A lone tyrosine sits on a helix rich in lysine and arginine in small ribosomal subunit protein bS20 from Verrucomicrobiota, the target of this design. Its ring offers a surface for packing and its hydroxyl a partner for hydrogen bonding. The binder is a helical miniprotein of 93 residues. All structures and binding outcomes here are computed predictions, and none comes from an experiment.

The target sequence is: MANTKSALKNIRKNKARYLQNRSVSSRLKTLEKKFLSAVEEKNGELAKEISTSLISALDKAQKNNLVHANKVSRKKSRCAQLLGGLSA

The binder starts as: SGAMRRELRRAARNLRRLRRRLKRRAKRKKRFRKLYRIARRLIRKIERVLAGGDAPFSDDEKDRGDDYLIEAKFFTAWARAEIAADDIAAASD

In silico complex, binder last:
Amino acid sequence: MANTKSALKNIRKNKARYLQNRSVSSRLKTLEKKFLSAVEEKNGELAKEISTSLISALDKAQKNNLVHANKVSRKKSRCAQLLGGLSA
Amino acid sequence: SGAMRRELRRAARNLRRLRRRLKRRAKRKKRFRKLYRIARRLIRKIERVLAGGDAPFSDDEKDRGDDYLIEAKFFTAWARAEIAADDIAAASD
Repeated sequence: MANTKSALKNIRKNKARYLQNRSVSSRLKTLEKKFLSAVEEKNGELAKEISTSLISALDKAQKNNLVHANKVSRKKSRCAQLLGGLSA
Repeated sequence: SGAMRRELRRAARNLRRLRRRLKRRAKRKKRFRKLYRIARRLIRKIERVLAGGDAPFSDDEKDRGDDYLIEAKFFTAWARAEIAADDIAAASD
């Protein structure tokens, strides 16, 4: 029946979306950890470089509905705040 | 606010348990109806906790709650697709 093939395709689609969410979540966590570590070490050049990668990944994830817009906003704000603290 | 923070931590633990159960069962015959109901309950619980009004969550706590909510929604979509496929198979018998 046509619904059986369609049902299997739908399973693959939704499983892939779930796994994508898990993969992106893991990558964001890794980038944030590296960023915070660079900030803690007061390595402003490294922290700025990593923040650029982190912000790019956050924006891409938001566009793909893999992360909440409010979280993206808060993380960008925090990145700017911490980088500003290193210039002081 | 302590009560709400405990509820959020409980939701996080339950979601981690669902992740492990899904991984173990994804390669075998599955009971996605039970997993779906658990995930739906988690979504409602997280929404209630985050909307609790008087609980001053930190930005990190809000971020974790938002992450759990998004993951739980993707999990329910996957589980729902599996349930629909099972229902189609049962109706064909």

The tyrosine is the target's Y18. The binder's third helix runs past it, reaching toward the target's I11 in one direction and its H68, K71 and R74 in the other. Every substitution is in the binder, and each mutant is made from and compared with the working design, the best so far, which at first is the starting sequence.

Carrying L22D, the binder is essentially unchanged in predicted binding. L22, on its first helix, packs against the target's Y18, whereas the aspartate finds no steady partner. The binder's R19 also ceases to lie near the target's R22. Either the leucine contributes little, or relief from that like-charge pairing offsets its loss. The working design keeps L22.

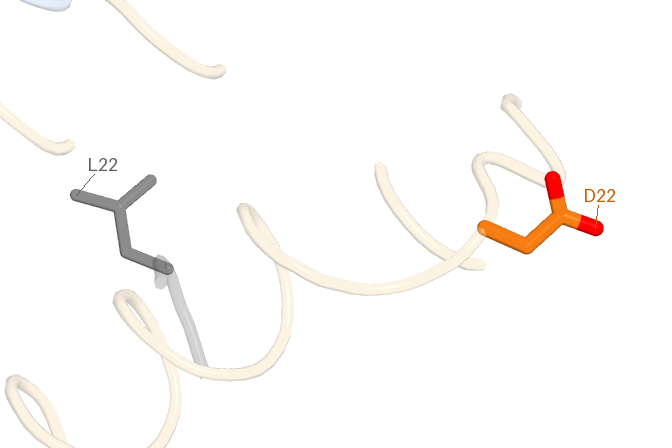
L22D, with the old binder laid onto the new pose and no target residue near enough to draw; close-ups show old side chains in gray, new ones in orange and target residues in blue. Only one of the repeated predictions is pictured each time, with dashes for its possible hydrogen bonds; the text follows the consensus of the predictions, so the two can differ.

Here A77Y lowers predicted binding. The alanine, on the third helix, only grazes the target's N14, and the tyrosine merely brushes I11. The binder's L69 and I70 gain packing on the target's H68 and V67, but L22 leaves the target's Y18, and E71 loses its packing and salt bridge with R22. The ring seems to disturb the neighboring fit for little return.

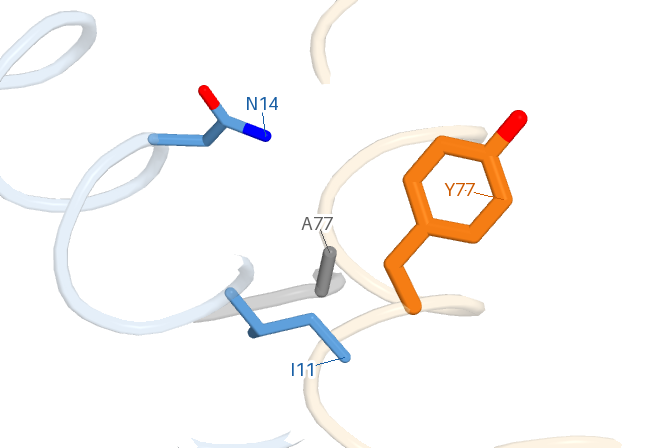
A77Y beside the target's I11 and N14.

For A81Y, the predicted verdict is strongly unfavorable. One turn further along, A81 nestles against the target's N10 and I11, while the tyrosine lies against L8 and I11. The binder's L22 and E71 suffer the same losses as in the previous mutant, suggesting that bulk here pushes the helices out of register.

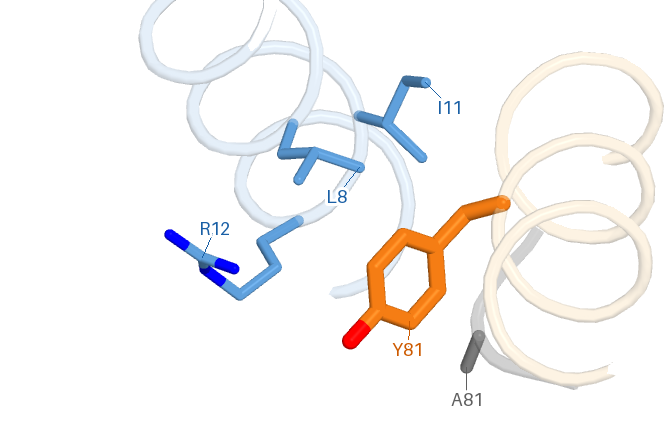
A81Y with the target's L8, I11 and R12, the old binder laid onto the new pose.

As for K62R, D67G and A77V together, the binder is predicted to bind far worse, and no reliable pose emerges. In the working design, K62 packs on the target's R74, D67 forms a salt bridge with K71, and A77 skims N14. Glycine removes a charge and tends to loosen a helix, but the blame cannot be assigned to any one substitution.

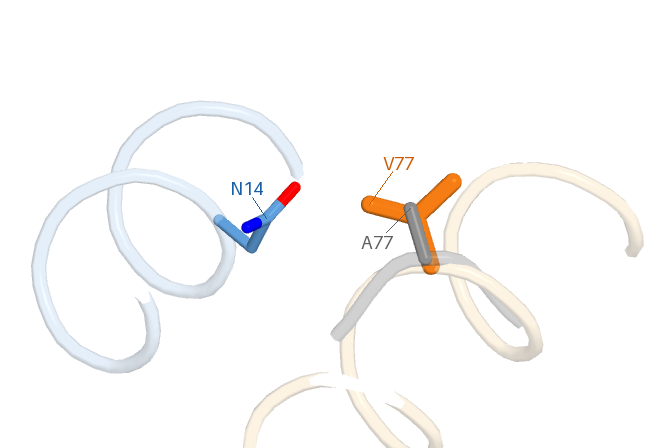
A77V near the target's N14, the mutant laid onto the working design's pose.

With L22Y, E71P and A81F, the binder is severely impaired in predicted binding, and its placement is uncertain. Proline cannot reproduce E71's hydrogen bond to the target's Y18 or its salt bridge with R22, and it may kink the third helix. Phenylalanine again puts a ring at position 81, while the new tyrosine replaces a leucine that touches the target's Y18. Several causes are thus plausible.

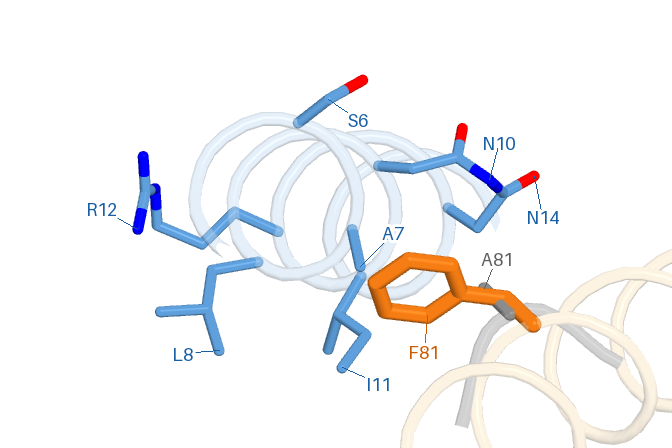
A81F among target residues including A7, N10, I11 and N14, the mutant laid onto the working design's pose.

Here A81V sharply lowers predicted binding. Like tyrosine, valine trades the target's N10 for L8 while keeping I11, and the pose shifts. The binder's I70 and F74 pick up the target's V67 and K15, but L22, D67 and E71 lose packing on Y18, K71 and R22, respectively. Even a modest enlargement appears too much for this close approach.

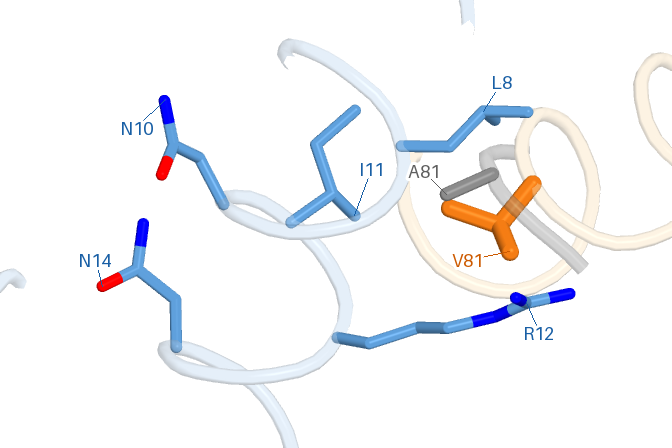
A81V with the target's L8, N10, I11, R12 and N14.

Turning to D66Q, the predicted verdict is favorable. The aspartate, on the third helix, packs on the target's H68 and forms a salt bridge with R74; glutamine keeps the packing and gives up the bridge. The binder's I70 gains packing on the target's V67, while D63 loses its bridge to K75, and D67 and I88 lose packing on K71 and N3. These contacts do not readily explain the gain, though a neutral side chain that favors helices may sit more comfortably here. This mutant becomes the working design.

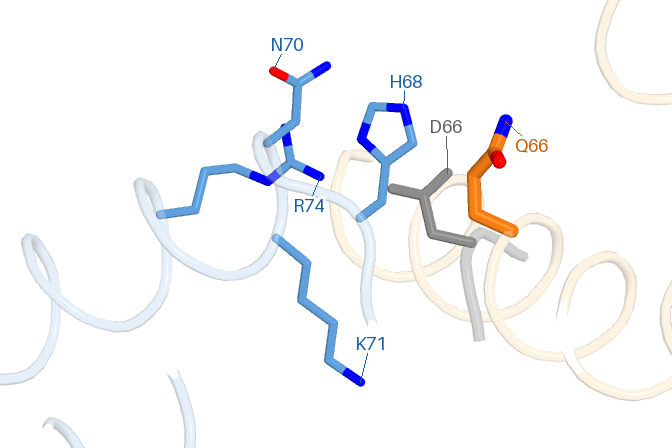
D66Q with the target's H68, N70, K71 and R74.

As for D63E, the binder ends up with much weaker predicted binding and no dependable pose. D63 packs on the target's K71 and pairs with R74. Glutamate preserves the charge but adds a methylene group, so the exact reach of the carboxylate probably matters.

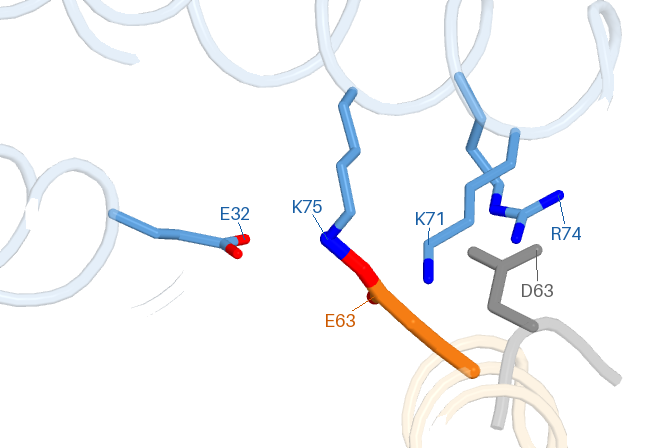
D63E with the target's E32, K71, R74 and K75.

Carrying D59H, the binder is greatly impaired in predicted binding and cannot be placed with confidence. In the working design, D59 packs against the target's R74 and forms a salt bridge with it. A bulkier, mostly neutral histidine is presumably a poor replacement opposite an arginine.

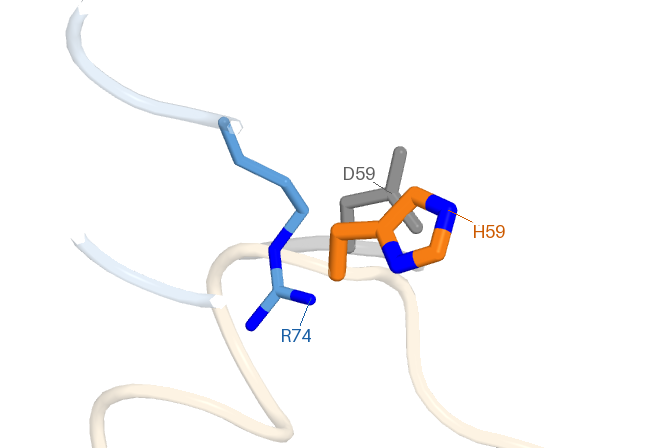
D59H beside the target's R74.

Here A77T lowers predicted binding steeply, leaving the pose unresolved. The alanine's faint contact with the target's N14 does little to explain so large an effect. Threonine may crowd the interface or, being branched close to the backbone, weaken the helix. A lightly touching residue is not necessarily free to change.

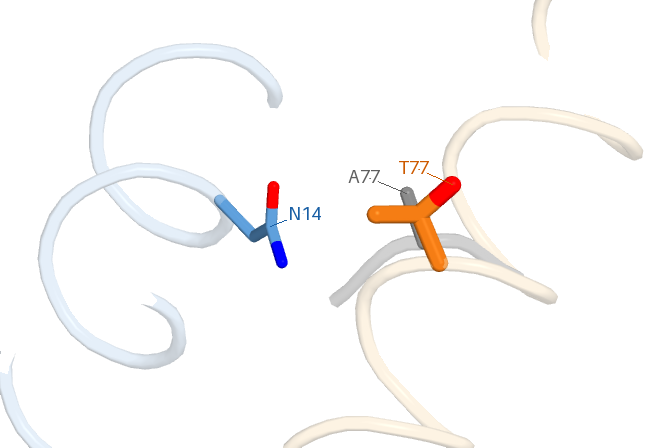
A77T beside the target's N14.

For F74V, A81I and E82R together, the predicted verdict is heavily unfavorable, with no trustworthy pose. The binder's F74 lies among the target's R17, Y18, N21 and L66, a span that valine is unlikely to fill. Isoleucine enlarges the sensitive position 81, and arginine replaces a glutamate that packs on the target's I11, bringing positive charge toward a basic protein. Their separate effects are unknown.

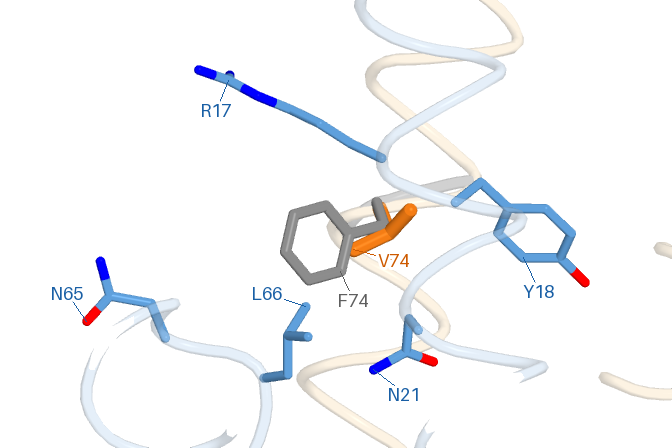
F74V with the target's R17, Y18, N21, N65 and L66, the mutant laid onto the working design's pose.

As for R19K, A77E and W78F, the binder is expected to bind far worse. Locally, the changes look harmless. Lysine loses the contact that the binder's R19 makes with the like-charged R22 of the target, E77 gains a salt bridge with R17, and F78 packs on N14, K15 and Y18 as tryptophan does. However, the binder's E71 loses its hydrogen bond to the target's Y18, and I88 leaves A2. A new salt bridge evidently does not guarantee a better prediction.

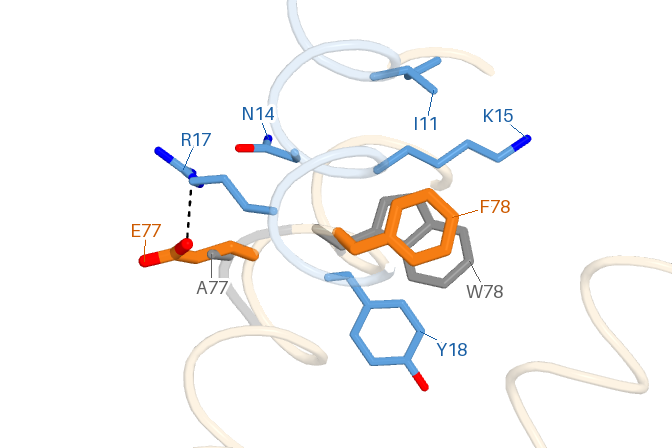
W78F and A77E with the target's I11, N14, K15, R17 and Y18.

With F75W, the binder is badly impaired in predicted binding, and its pose becomes uncertain. F75 packs against the target's Y18. Tryptophan preserves the aromatic character, so the likely difficulty is fitting its larger ring system into the same space.

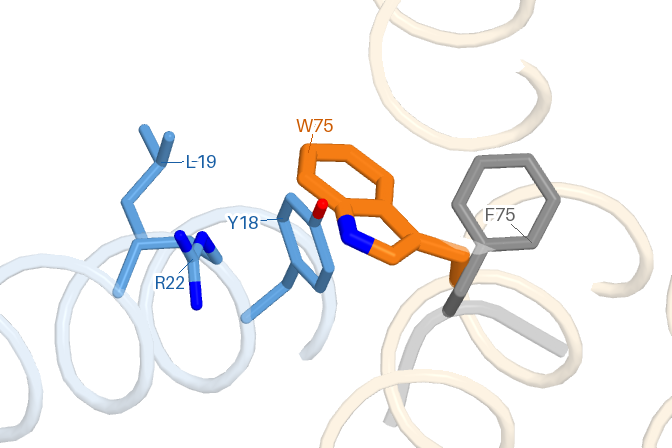
F75W with the target's Y18, L19 and R22, the mutant laid onto the working design's pose.

Here A85I greatly lowers predicted binding, and no convincing pose remains. A85 rests on the target's I11, one helical turn beyond A81. Although isoleucine suits a hydrophobic partner chemically, it may hold the helices apart where a methyl group lets them meet.

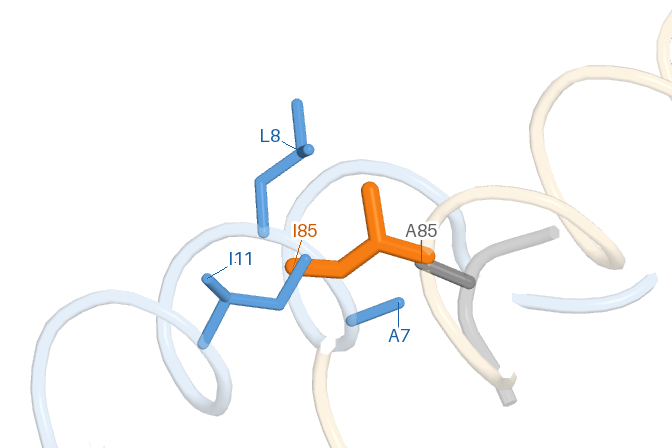
A85I with the target's A7, L8 and I11, the mutant laid onto the working design's pose.

Looking at R19W, E71D and E82K, the predicted verdict is deeply unfavorable. D71 keeps the hydrogen bond to the target's Y18 and the salt bridge with R22, but lacks glutamate's packing on both. W19 has no steady contact, and K82 only just reaches the target's I11. The pose shifts: the binder's D67 exchanges the target's K71 for S25 and K29, D63 regains K75, and Q66 and I70 lose H68 and L66. The new polar contacts apparently cannot make up for the lost packing.

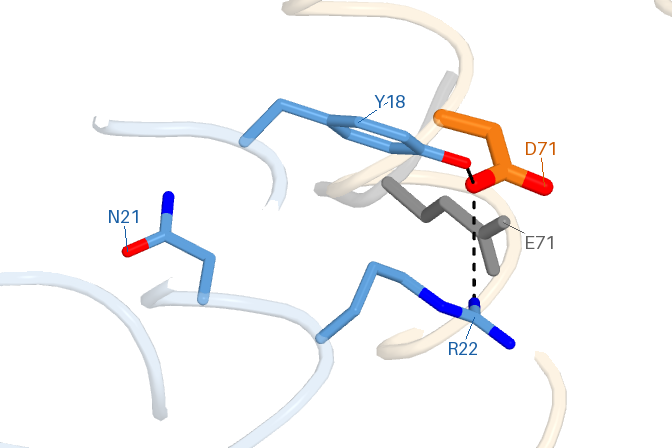
E71D with the target's Y18, N21 and R22.

As for R19E, the binder ends up far worse in predicted binding, without a reliable pose. Its R19, on the first helix, lies against the target's R22, so reversing the charge might seem to turn repulsion into attraction. The contacts do not explain why the prediction goes the other way.

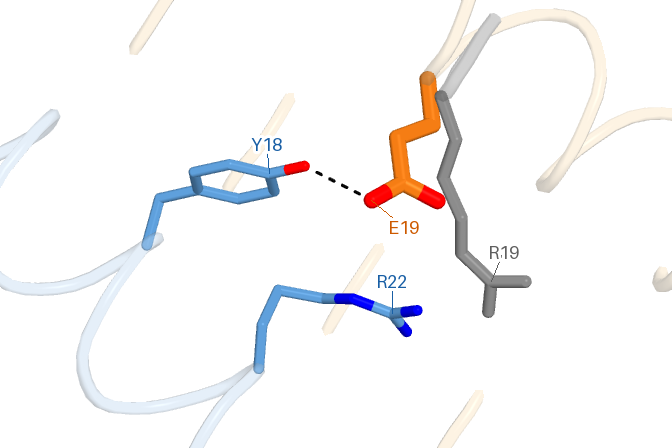
R19E with the target's Y18 and R22.

Carrying A77M, A81F and E82K, the binder is severely impaired in predicted binding and has no well-defined placement. The original residues face the target's N14, N10 and I11. The mutant enlarges two alanines that have each resisted substitution and adds a positive charge beside them, so crowding and repulsion may both contribute.

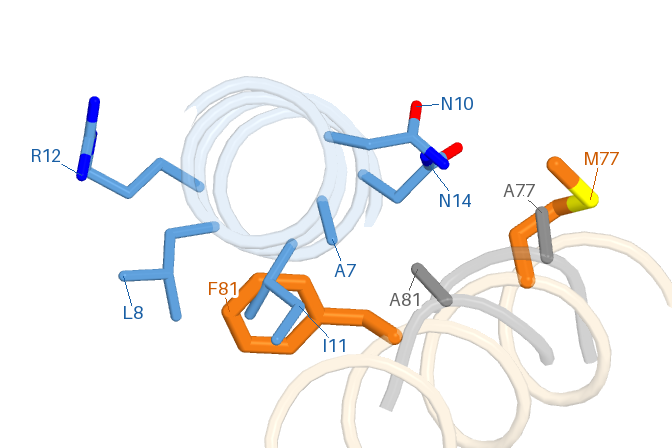
A81F and A77M among target residues including A7, N10, I11 and N14, the mutant laid onto the working design's pose.

Here R19I, E82L and S92D together raise predicted binding by a large margin. I19 makes no steady contact, ending that position's encounter with the target's R22. L82 packs on the target's I11 as glutamate does, but offers it a wholly nonpolar side chain. Position 92 has no steady partner before or after. The binder's I38 gains packing on the target's Y18 and K62 on R74, although K45 now approaches the like-charged R22. Better hydrophobic matching is a plausible reason, but no substitution can be credited alone. All three pass into the working design.

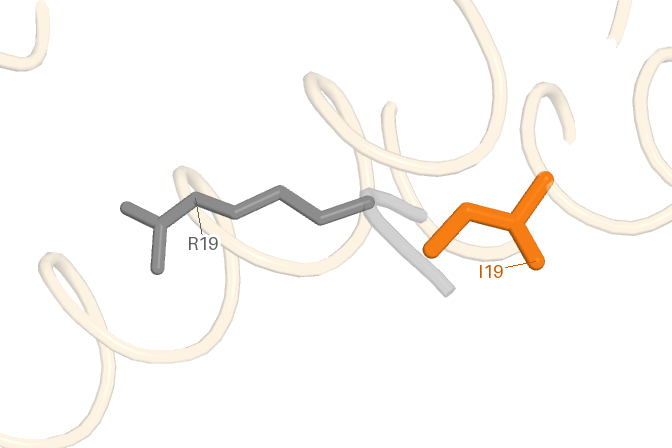
R19I, with the old binder laid onto the new pose and no target residue near enough to draw.

For W78Y, the predicted verdict is neutral. Tyrosine packs on the target's N14, K15 and Y18, just as tryptophan does. The binder's I38 loses its packing on the target's Y18, E71 its hydrogen bond to that residue, and A77 its packing on N14, all without evident cost. Either ring seems adequate, and the working design keeps W78.

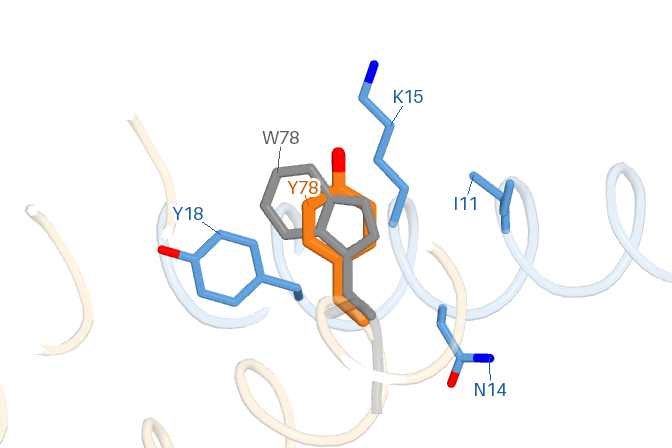
W78Y with the target's I11, N14, K15 and Y18.

The best design overall therefore carries R19I, D66Q, E82L and S92D. It is predicted to bind far better than the start, with a confidently modelled interface.

Its sequence is: SGAMRRELRRAARNLRRLIRRLKRRAKRKKRFRKLYRIARRLIRKIERVLAGGDAPFSDDEKDRGQDYLIEAKFFTAWARALIAADDIAAADD

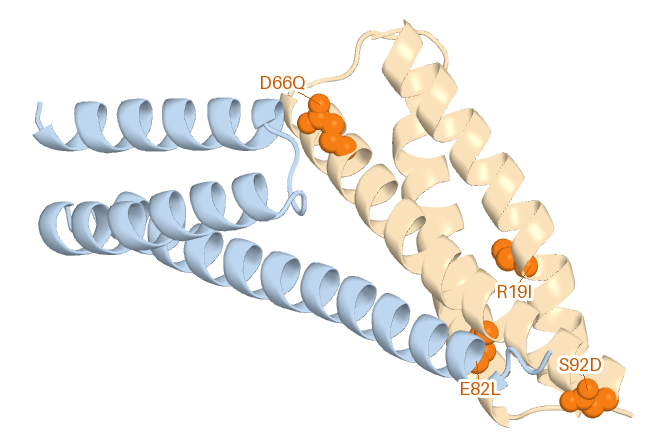
The final complex, with the target in pale blue, the binder in pale orange and the side chains that differ from the start as orange spheres.

The predictions favor a binder that lays one long helix along this target and surrounds Y18 with closely fitted side chains. The binder's F74, F75 and W78 supply aromatic packing, joined by I38 from the second helix, while E71 hydrogen-bonds to the target's Y18 and pairs with R22. Position 78 accepts tyrosine, but position 75 does poorly with tryptophan.

Along the target's N10, I11 and N14, the predictions favor alanine at binder positions 77, 81 and 85, where every mutant with a larger residue fares worse. Leucine at 82 belongs to the best combination, whereas lysine and arginine there appear only in poorer ones.

Toward the target's K71, R74 and K75, the favored arrangement has aspartates at binder positions 59, 63 and 67, with 59 and 63 each sensitive to a single substitution. Neutral glutamine is preferred to aspartate at 66, and I70 covers the target's L66, V67 and H68. The changes to avoid, on these predictions, are adding bulk at the alanines, lengthening D63, and introducing acidic residues on the strength of charge alone.